Mutating a minibinder against ribonuclease P protein

The target is the ribonuclease P protein component from Bacteroidota.

Target sequence: MRPFGFPKSERLNSKKSIETIFLSGKSAFYFPLKAIFTLEDLTGEQAPSQALFVVPKKRFKRAVDRNKLRRRIRESYRLNKHLLNSWCLENKKLIKIAIIYITSEECDYSVIEKAIERLIIEITLNPETNQLTEESK

Starting binder: EEYEMSEEQKELFERVYRRYPDRLEVFIELMYEYVPEEKVEAKIARVLSKYLEKKSELKDEELDKEVHQELVFALIDLLFSQ

Predicted structure:
């Protein structure tokens, strides 16, 4: 397995996990990306993070363009996920995250990578920001 | 495209969409990636019809929450049945 691989255990593909994210997930934003995520207690030998990546069809009609952007987002995440994984392990948390491209412009890789880093920082360094989405209970 | 939503269905969908824009919009776009658009649209229309029949039984906020939940459940069931 490659050291920066995206193994099956880190893919968000559980029916229930996807339901929970899109019913009650918390949000973080850094242009051109939005993250919707849940945190739960990490138990056993689970991977500390599970992710999926969305490039909306309404913004990019051709599948080749969507796949290109999705690969850029996934690659950026793969190279930076160690920061998120370390935080999760230290705090005994499992994060389930959907990362969404929210513009119709094809951004350069460096813009996408900066957004990934900033989203991880927002999620891991500001737990009180995560609590702001709970005010609407 | 074989199915057209009624104006009442469109209005309910738009209201629910405005109430849950981050979660519902992204979720629908995820479904379009993996499920044919016409199947997604037909399933949405069926959920909306069910809840239009219940419109007078629930407050708008409660109705919109239930519609959002059922859209997520029904479309995920559709996705996993592919």
């Amino acid at each position: 397995m490659r050291p920066f691989g995206f193994p099956k255990s880190e893919r968000l593909n559980s029916k229930k996990s996807i339901e929970t994210i899109f019913l009650s997930g918390k949000s973080a934003f850094y242009f051109p990306l939005k993250a919707i995520f849940t945190l739960e207690d990490l138990t056993g030998e689970q991977a500390p993070s599970q992710a999926l990546f969305v490039v909306p069809k309404k913004r990019f009609k051709r599948a080749v363009d969507r796949n290109k952007l999705r690969r850029r987002i996934r690659e950026s995440y793969r190279l930076n996920k160690h920061l998120l994984n370390s935080w999760c392990l230290e705090n005994k948390k499992l994060i389930k995250i959907a990362i969404i491209y929210i513009t119709s412009e094809e951004c350069d890789y460096s813009v996408i990578e900066k957004a990934i880093e900033r989203l991880i920082i927002e999620i891991t360094l500001n737990p009180e920001t995560n609590q702001l989405t709970e005010e609407s209970k | 495209e074989e199915y057209e939503m009624s104006e009442e269905q469109k209005e309910l969908f738009e209201r629910v969409y405005r109430r849950y824009p981050d979660r519902l919009e992204v979720f629908i776009e995820l479904m379009y990636e993996y499920v044919p658009e016409e199947k997604v649209e037909a399933k949405i229309a069926r959920v909306l019809s069910k809840y239009l029949e219940k419109k007078s039984e629930l407050k708008d906020e409660e109705l919109d929450k239930e519609v959002h939940q059922e859209l997520v459940f029904a479309l995920i069931d559709l996705l996993f049945s592919q």

All structures and outcomes here are predictions from a structural model, plausible but not verified by measurement.

1. Problem: What does V to M at position 72, in binder helix 4, do? Solution: It is predicted to be deleterious. Valine rests against target E19 and L23, whereas the mutant cannot be placed reliably. The longer methionine may not fit there.

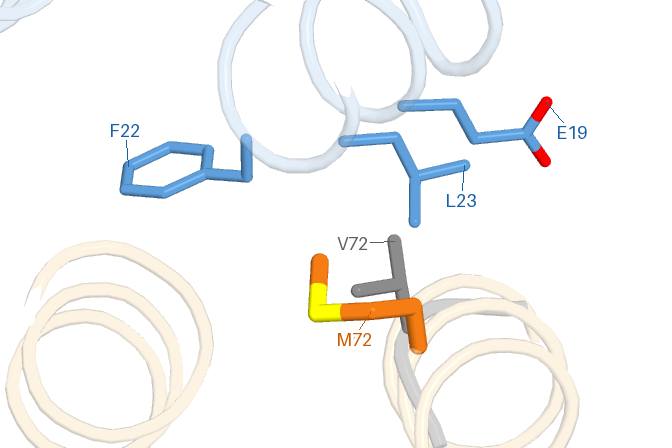
V to M at position 72 beside target E19, F22 and L23, with the old side chain gray, the new one orange and target residues blue. The close-ups each come from a single predicted structure, whose polar contacts are dashed; some don't hold up in repeat predictions, and the text doesn't count them.

2. Problem: How does D to Y at position 77, also in helix 4, fare? Solution: The modelled interaction gets weaker. Aspartate forms a salt bridge with target K15, despite the like charge of target E19 nearby. The mutant's placement is uncertain, perhaps because tyrosine cannot supply that bridge.

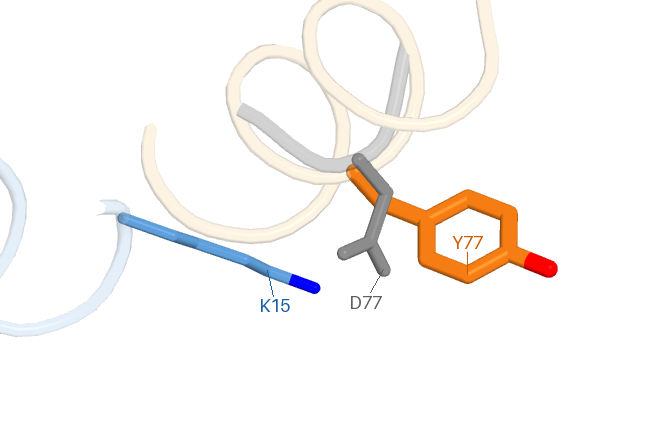
D to Y at position 77, with target K15.

3. Problem: What about D to W at position 77? Solution: This mutant comes out behind in the prediction, with no dependable binding geometry. Both aromatic replacements remove the charge facing target K15 and add bulk, and either effect could be responsible.

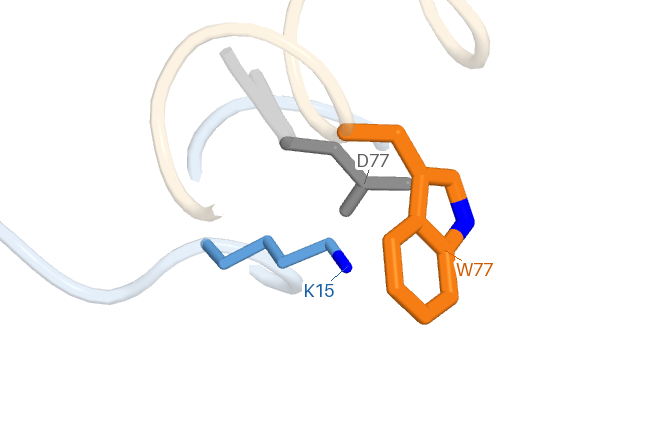
D to W at position 77, with target K15.

4. Problem: What follows from D to W at position 22, E to Q at 29 and F to H at 80? Solution: The modelled interaction gets much weaker. In the parent sequence, loop residue D22 pairs with target K34, E29 hydrogen-bonds to the backbone of target K57 and K58, and F80 touches target K15. The mutant has no trustworthy arrangement, and no single mutation can be blamed.

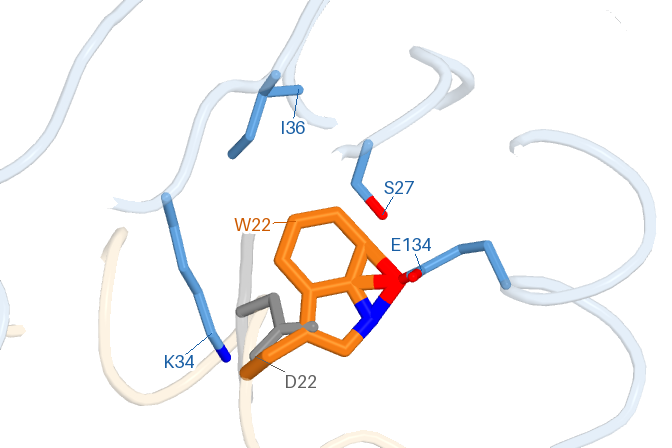
D to W at position 22, near target S27, K34 and I36.

5. Problem: How does helix 4 respond to F to Y at position 73 with F to I at 80? Solution: The pair is predicted to be strongly deleterious. Binder F73 lies against target E19 and L23, and binder F80 against target K15. Adding a hydroxyl or removing a ring might disturb this packing, but the mutant's structure is too uncertain to tell.

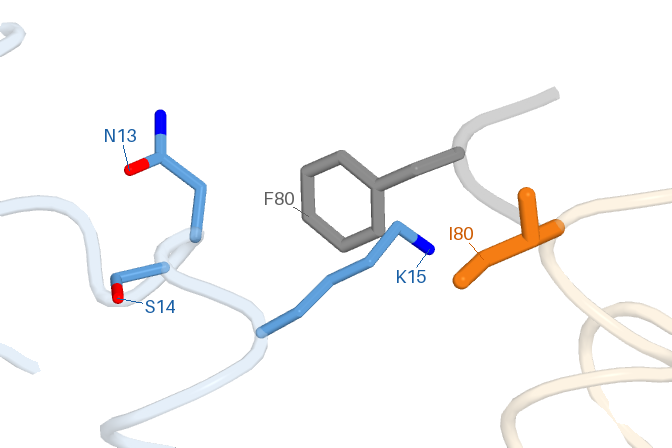
F to I at position 80, near target N13, S14 and K15.

6. Problem: What does L to W at position 30, in helix 2, do? Solution: It is predicted to be beneficial. Leucine touches target F22, while tryptophan reaches target I18, L52 and V54, suggesting that its broad ring fills this hydrophobic patch better. Binder V26 also gains target V54 and binder E37 pairs with target K57, although binder H68 loses its hydrogen bond to the target F22 backbone. W30 joins the parent sequence.

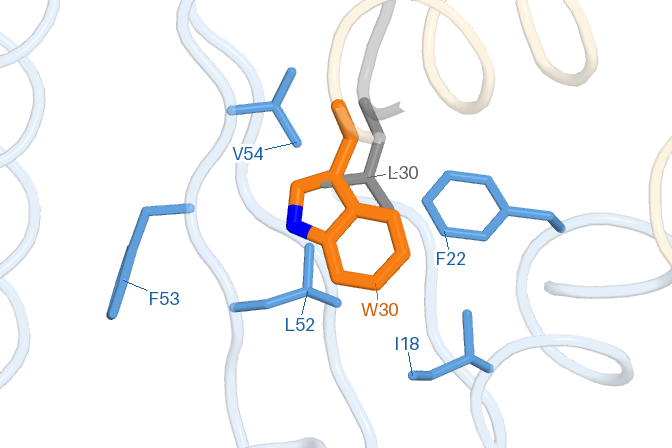
L to W at position 30, among target I18, F22, L52 and V54.

7. Problem: How does H to L at position 68, in helix 4, compare? Solution: It comes out behind in the prediction. Both side chains touch target L23, and although binder R23 loses contact with target F22, the contacts offer no clear explanation.

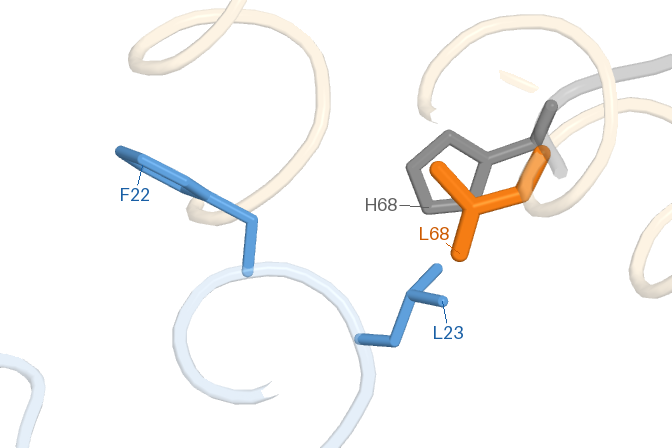
H to L at position 68, beside target F22 and L23.

8. Problem: What if H to L at position 68 accompanies V to A at 72? Solution: The modelled interaction gets much weaker, and no reliable complex emerges. Since L68 alone costs less, alanine probably adds to the damage by shrinking the side chain that meets target L23.

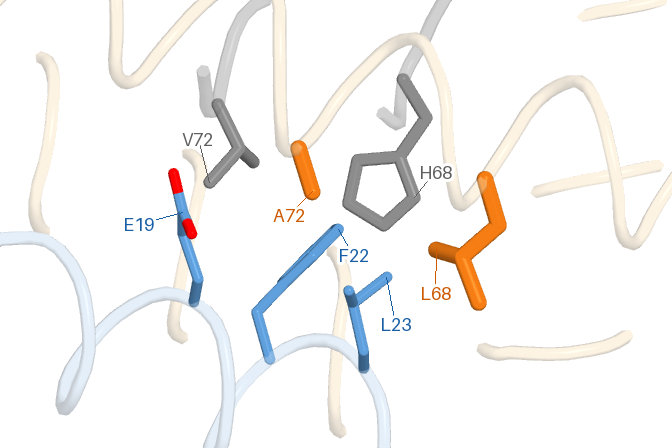
V to A at position 72 and H to L at 68, with target E19, F22 and L23.

9. Problem: What is the effect of F to L at position 27, in helix 2? Solution: The mutant comes out far ahead in the prediction. Leucine keeps the contact with target F22, which binder V72 now also reaches, and binder D77 settles against target K15. The smaller side chain may let both helices seat more closely. L27 is carried forward.

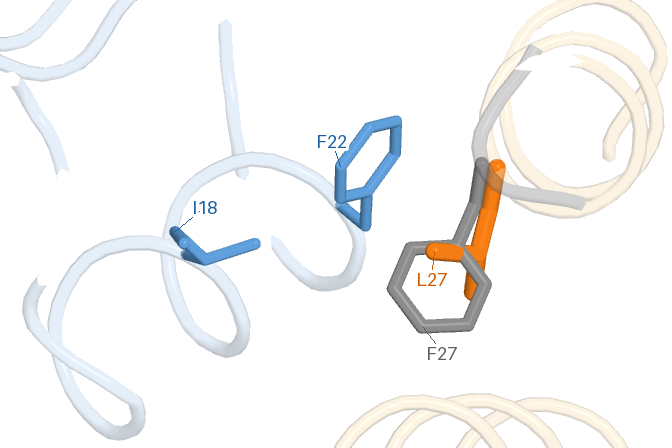
F to L at position 27, beside target I18 and F22.

10. Problem: How do E to I at position 33, E to D at 37 and V to I at 72 fare together? Solution: They are predicted to be deleterious. Position 33 trades salt bridges with target R66 and R70 for contact with target K57. Binder D37 pairs with that lysine, and binder I72 keeps valine's partners. Losing the arginine bridges is a plausible cause, though it is not isolated.

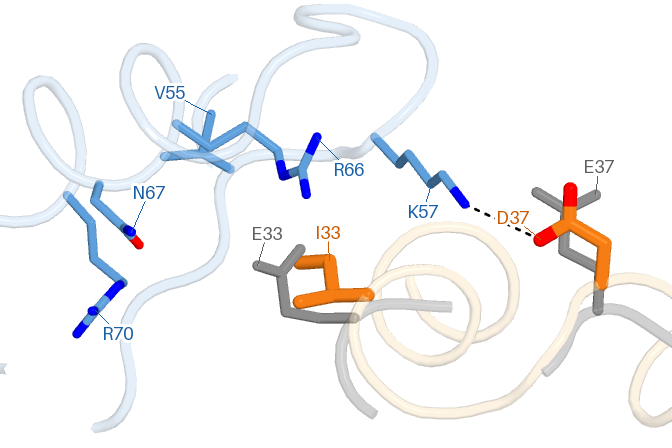
E to I at position 33 and E to D at 37, with target K57, R66 and R70.

11. Problem: What does E to Y at position 29, in helix 2, do? Solution: It is predicted to be neutral, so E29 stays. Tyrosine still lies against target P56 and K58 but lacks the hydrogen bonds to the target backbone, suggesting that packing can suffice here.

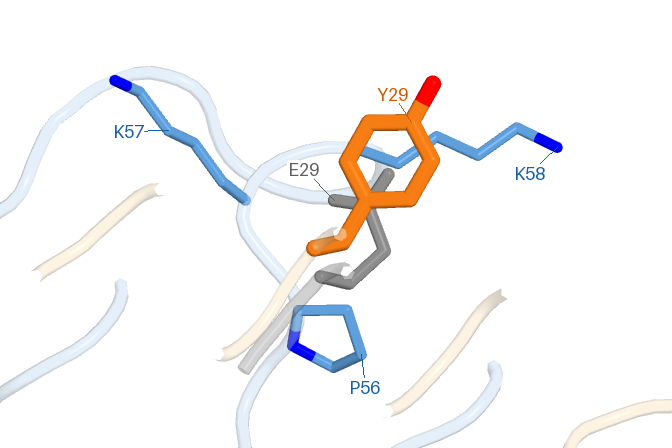
E to Y at position 29, beside target P56, K57 and K58.

12. Problem: What happens with R to L at position 23, L to Y at 27 and E to K at 29? Solution: The mutant falls far behind in the prediction and has no settled placement. Tyrosine could crowd target F22, and lysine could repel target K57 and K58. Binder R23's hydrogen bonds to target G25 and S27 also become impossible, and these effects cannot be separated.

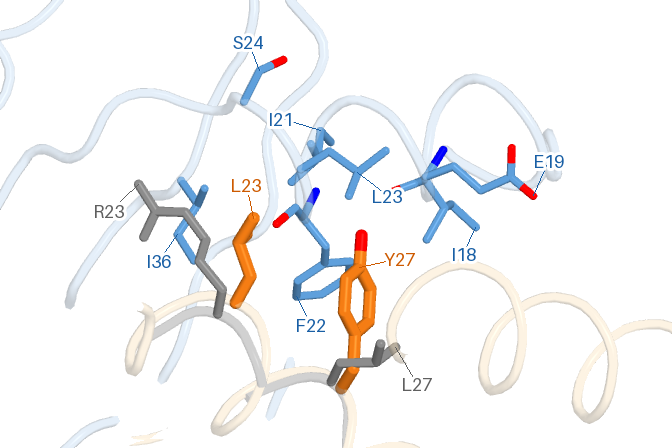
R to L at position 23 and L to Y at 27, overlaid on the parent's pose near target I18, F22 and I36.

13. Problem: What about R to L at position 23 with E to D at 37 and D to N at 77? Solution: The combination is predicted to be strongly deleterious, leaving the binding geometry unresolved. Binder E37 only grazes target K57, so losing arginine's hydrogen bonds or the salt bridge to target K15 seems a likelier cause.

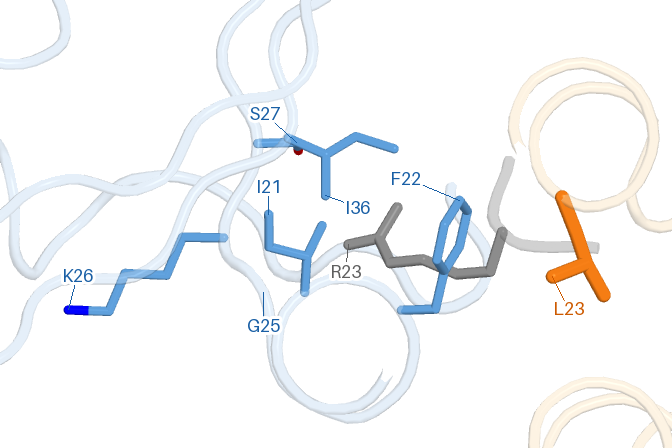
R to L at position 23, near target F22, G25, S27 and I36.

14. Problem: How does R to Q at position 23, in helix 2, fare alone? Solution: The modelled interaction is about unchanged, and R23 stays. Glutamine keeps target F22 and the hydrogen bond to the target G25 backbone. Binder D22 takes over the contacts with target S27 and I36, which may compensate.

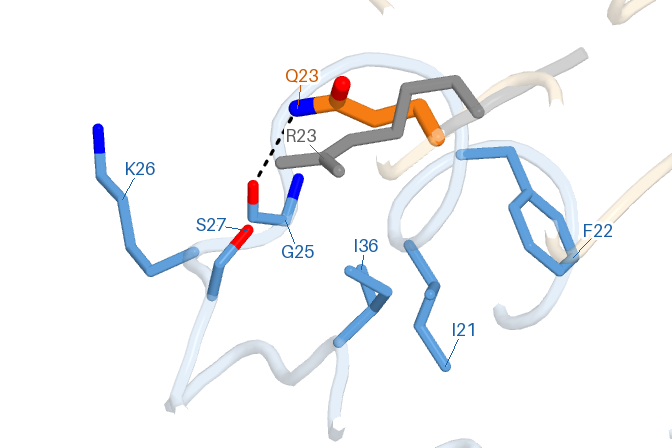
R to Q at position 23, near target F22, G25, S27 and I36.

15. Problem: What follows from R to N at position 23 with V to S at 72? Solution: The modelled interaction gets much weaker, with no convincing docked structure. Both original residues touch target F22, and smaller polar replacements may cover its ring poorly.

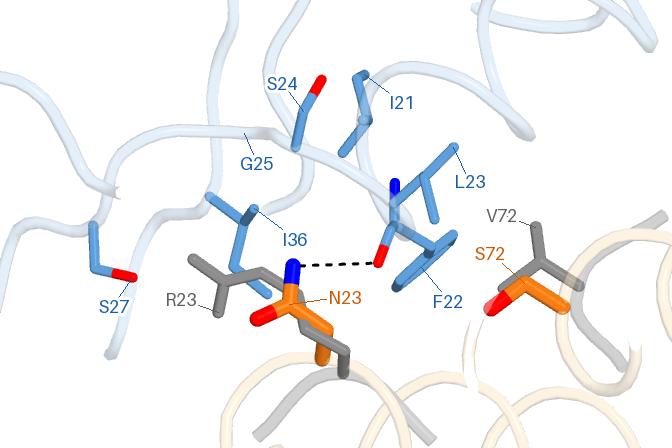
R to N at position 23 and V to S at 72, around target F22, L23 and G25.

16. Problem: What do E to P at position 7 and F to L at 73 do? Solution: The mutant comes out ahead in the prediction. Position 7, in helix 1, has no lasting target contact either way, while binder L73 keeps target E19 and gives up target L23. These contacts do not explain the gain. Both mutations enter the parent sequence.

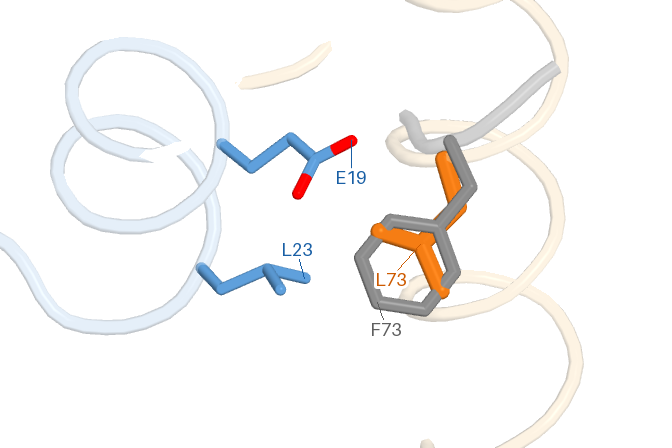
F to L at position 73, beside target E19 and L23.

17. Problem: How does I to V at position 76, in helix 4, compare? Solution: It is predicted to be neutral, and the parent sequence is retained. Both residues touch target K15, I18 and E19, so isoleucine's extra carbon appears dispensable.

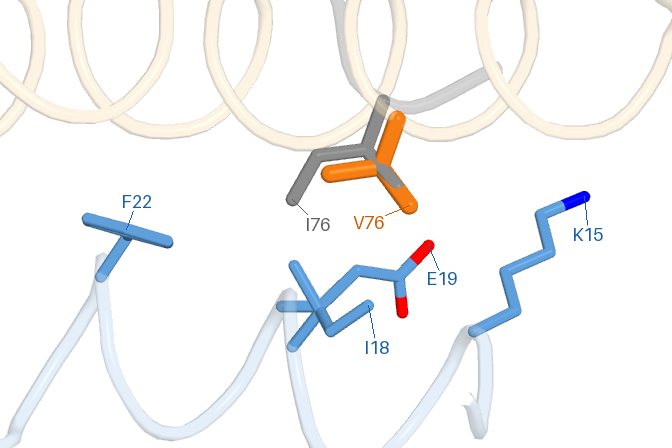
I to V at position 76, among target K15, I18 and E19.

18. Problem: What results from R to L at position 23, I to V at 76 and F to L at 80? Solution: The modelled interaction gets stronger. Binder L23 lacks arginine's hydrogen bonds but nestles against target F22, G25 and I36, and binder W30 gains target F22. Binder V76 keeps target I18 and E19, while binder L80 keeps only target K15. With V76 neutral alone, the gain may come from either leucine or from the combination. All three mutations are carried forward.

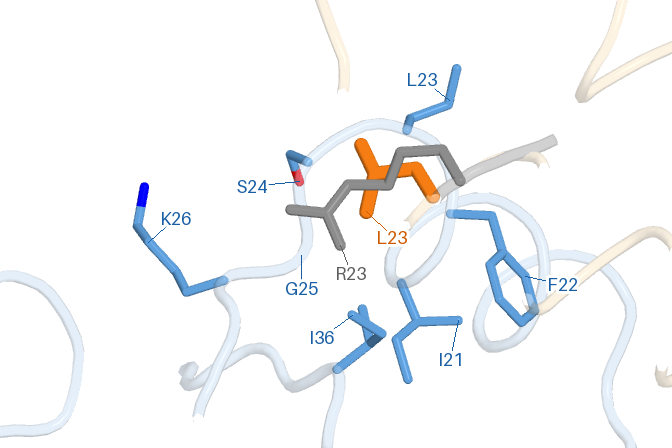
R to L at position 23, beside target F22, G25 and I36.

19. Problem: How does helix 2 respond to E to A at position 25 with E to Y at 33? Solution: The pair is predicted to be strongly deleterious. Alanine loses the salt bridge to target K58, and tyrosine exchanges those to target R66 and R70 for a hydrogen bond to the target V55 backbone. This basic surface appears to prefer acidic partners.

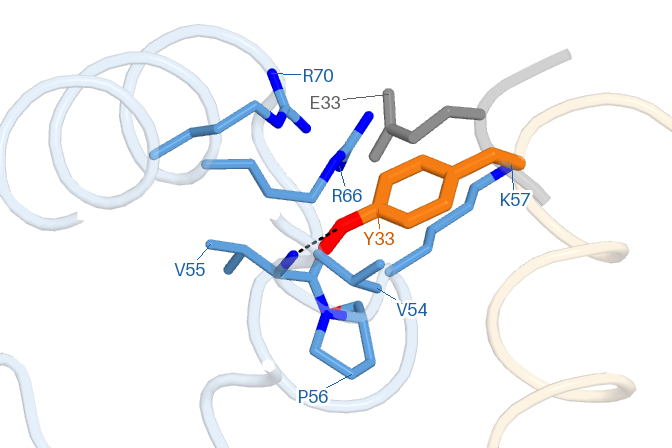
E to Y at position 33, near target V55, R66 and R70.

The best design is mutant 18, far ahead of the start in the prediction: EEYEMSPEQKELFERVYRRYPDLLEVLIEWMYEYVPEEKVEAKIARVLSKYLEKKSELKDEELDKEVHQELVLALVDLLLSQ

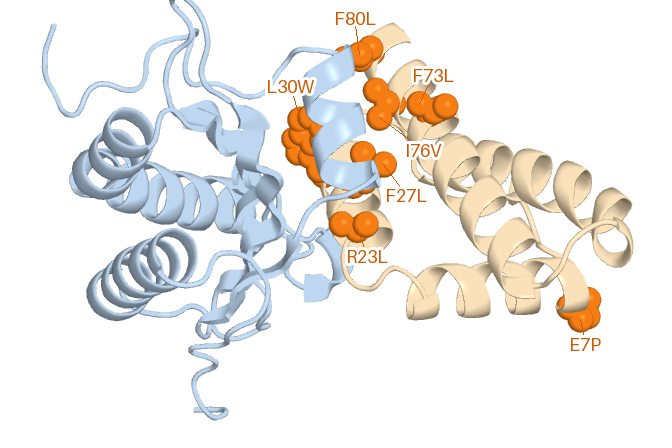
The final complex, with the target pale blue, the binder pale orange and side chains that differ from the start as orange spheres.

The predictions favor a hydrophobic center around target F22, supplied by binder L23, V26, L27, W30 and V72. Size matters by position: tryptophan at 30 reaches target I18, L52 and V54, whereas leucine does much better than phenylalanine at 27. Along helix 4, aliphatic binder L73, V76 and L80 suit target K15, I18 and E19, though none shows a benefit in isolation.

Around this center, the predictions favor acidic binder residues facing basic target ones: D22 for target K34, E25 for target K58, E33 for target R66 and R70, E37 for target K57, and D77 for target K15. They tolerate glutamine at binder position 23 and tyrosine at 29. They disfavor methionine at 72, leucine at 68 and aromatics at 77. On the less direct evidence of combined mutations, they also disfavor shrinking position 72 or removing the negative charges at 25 and 33.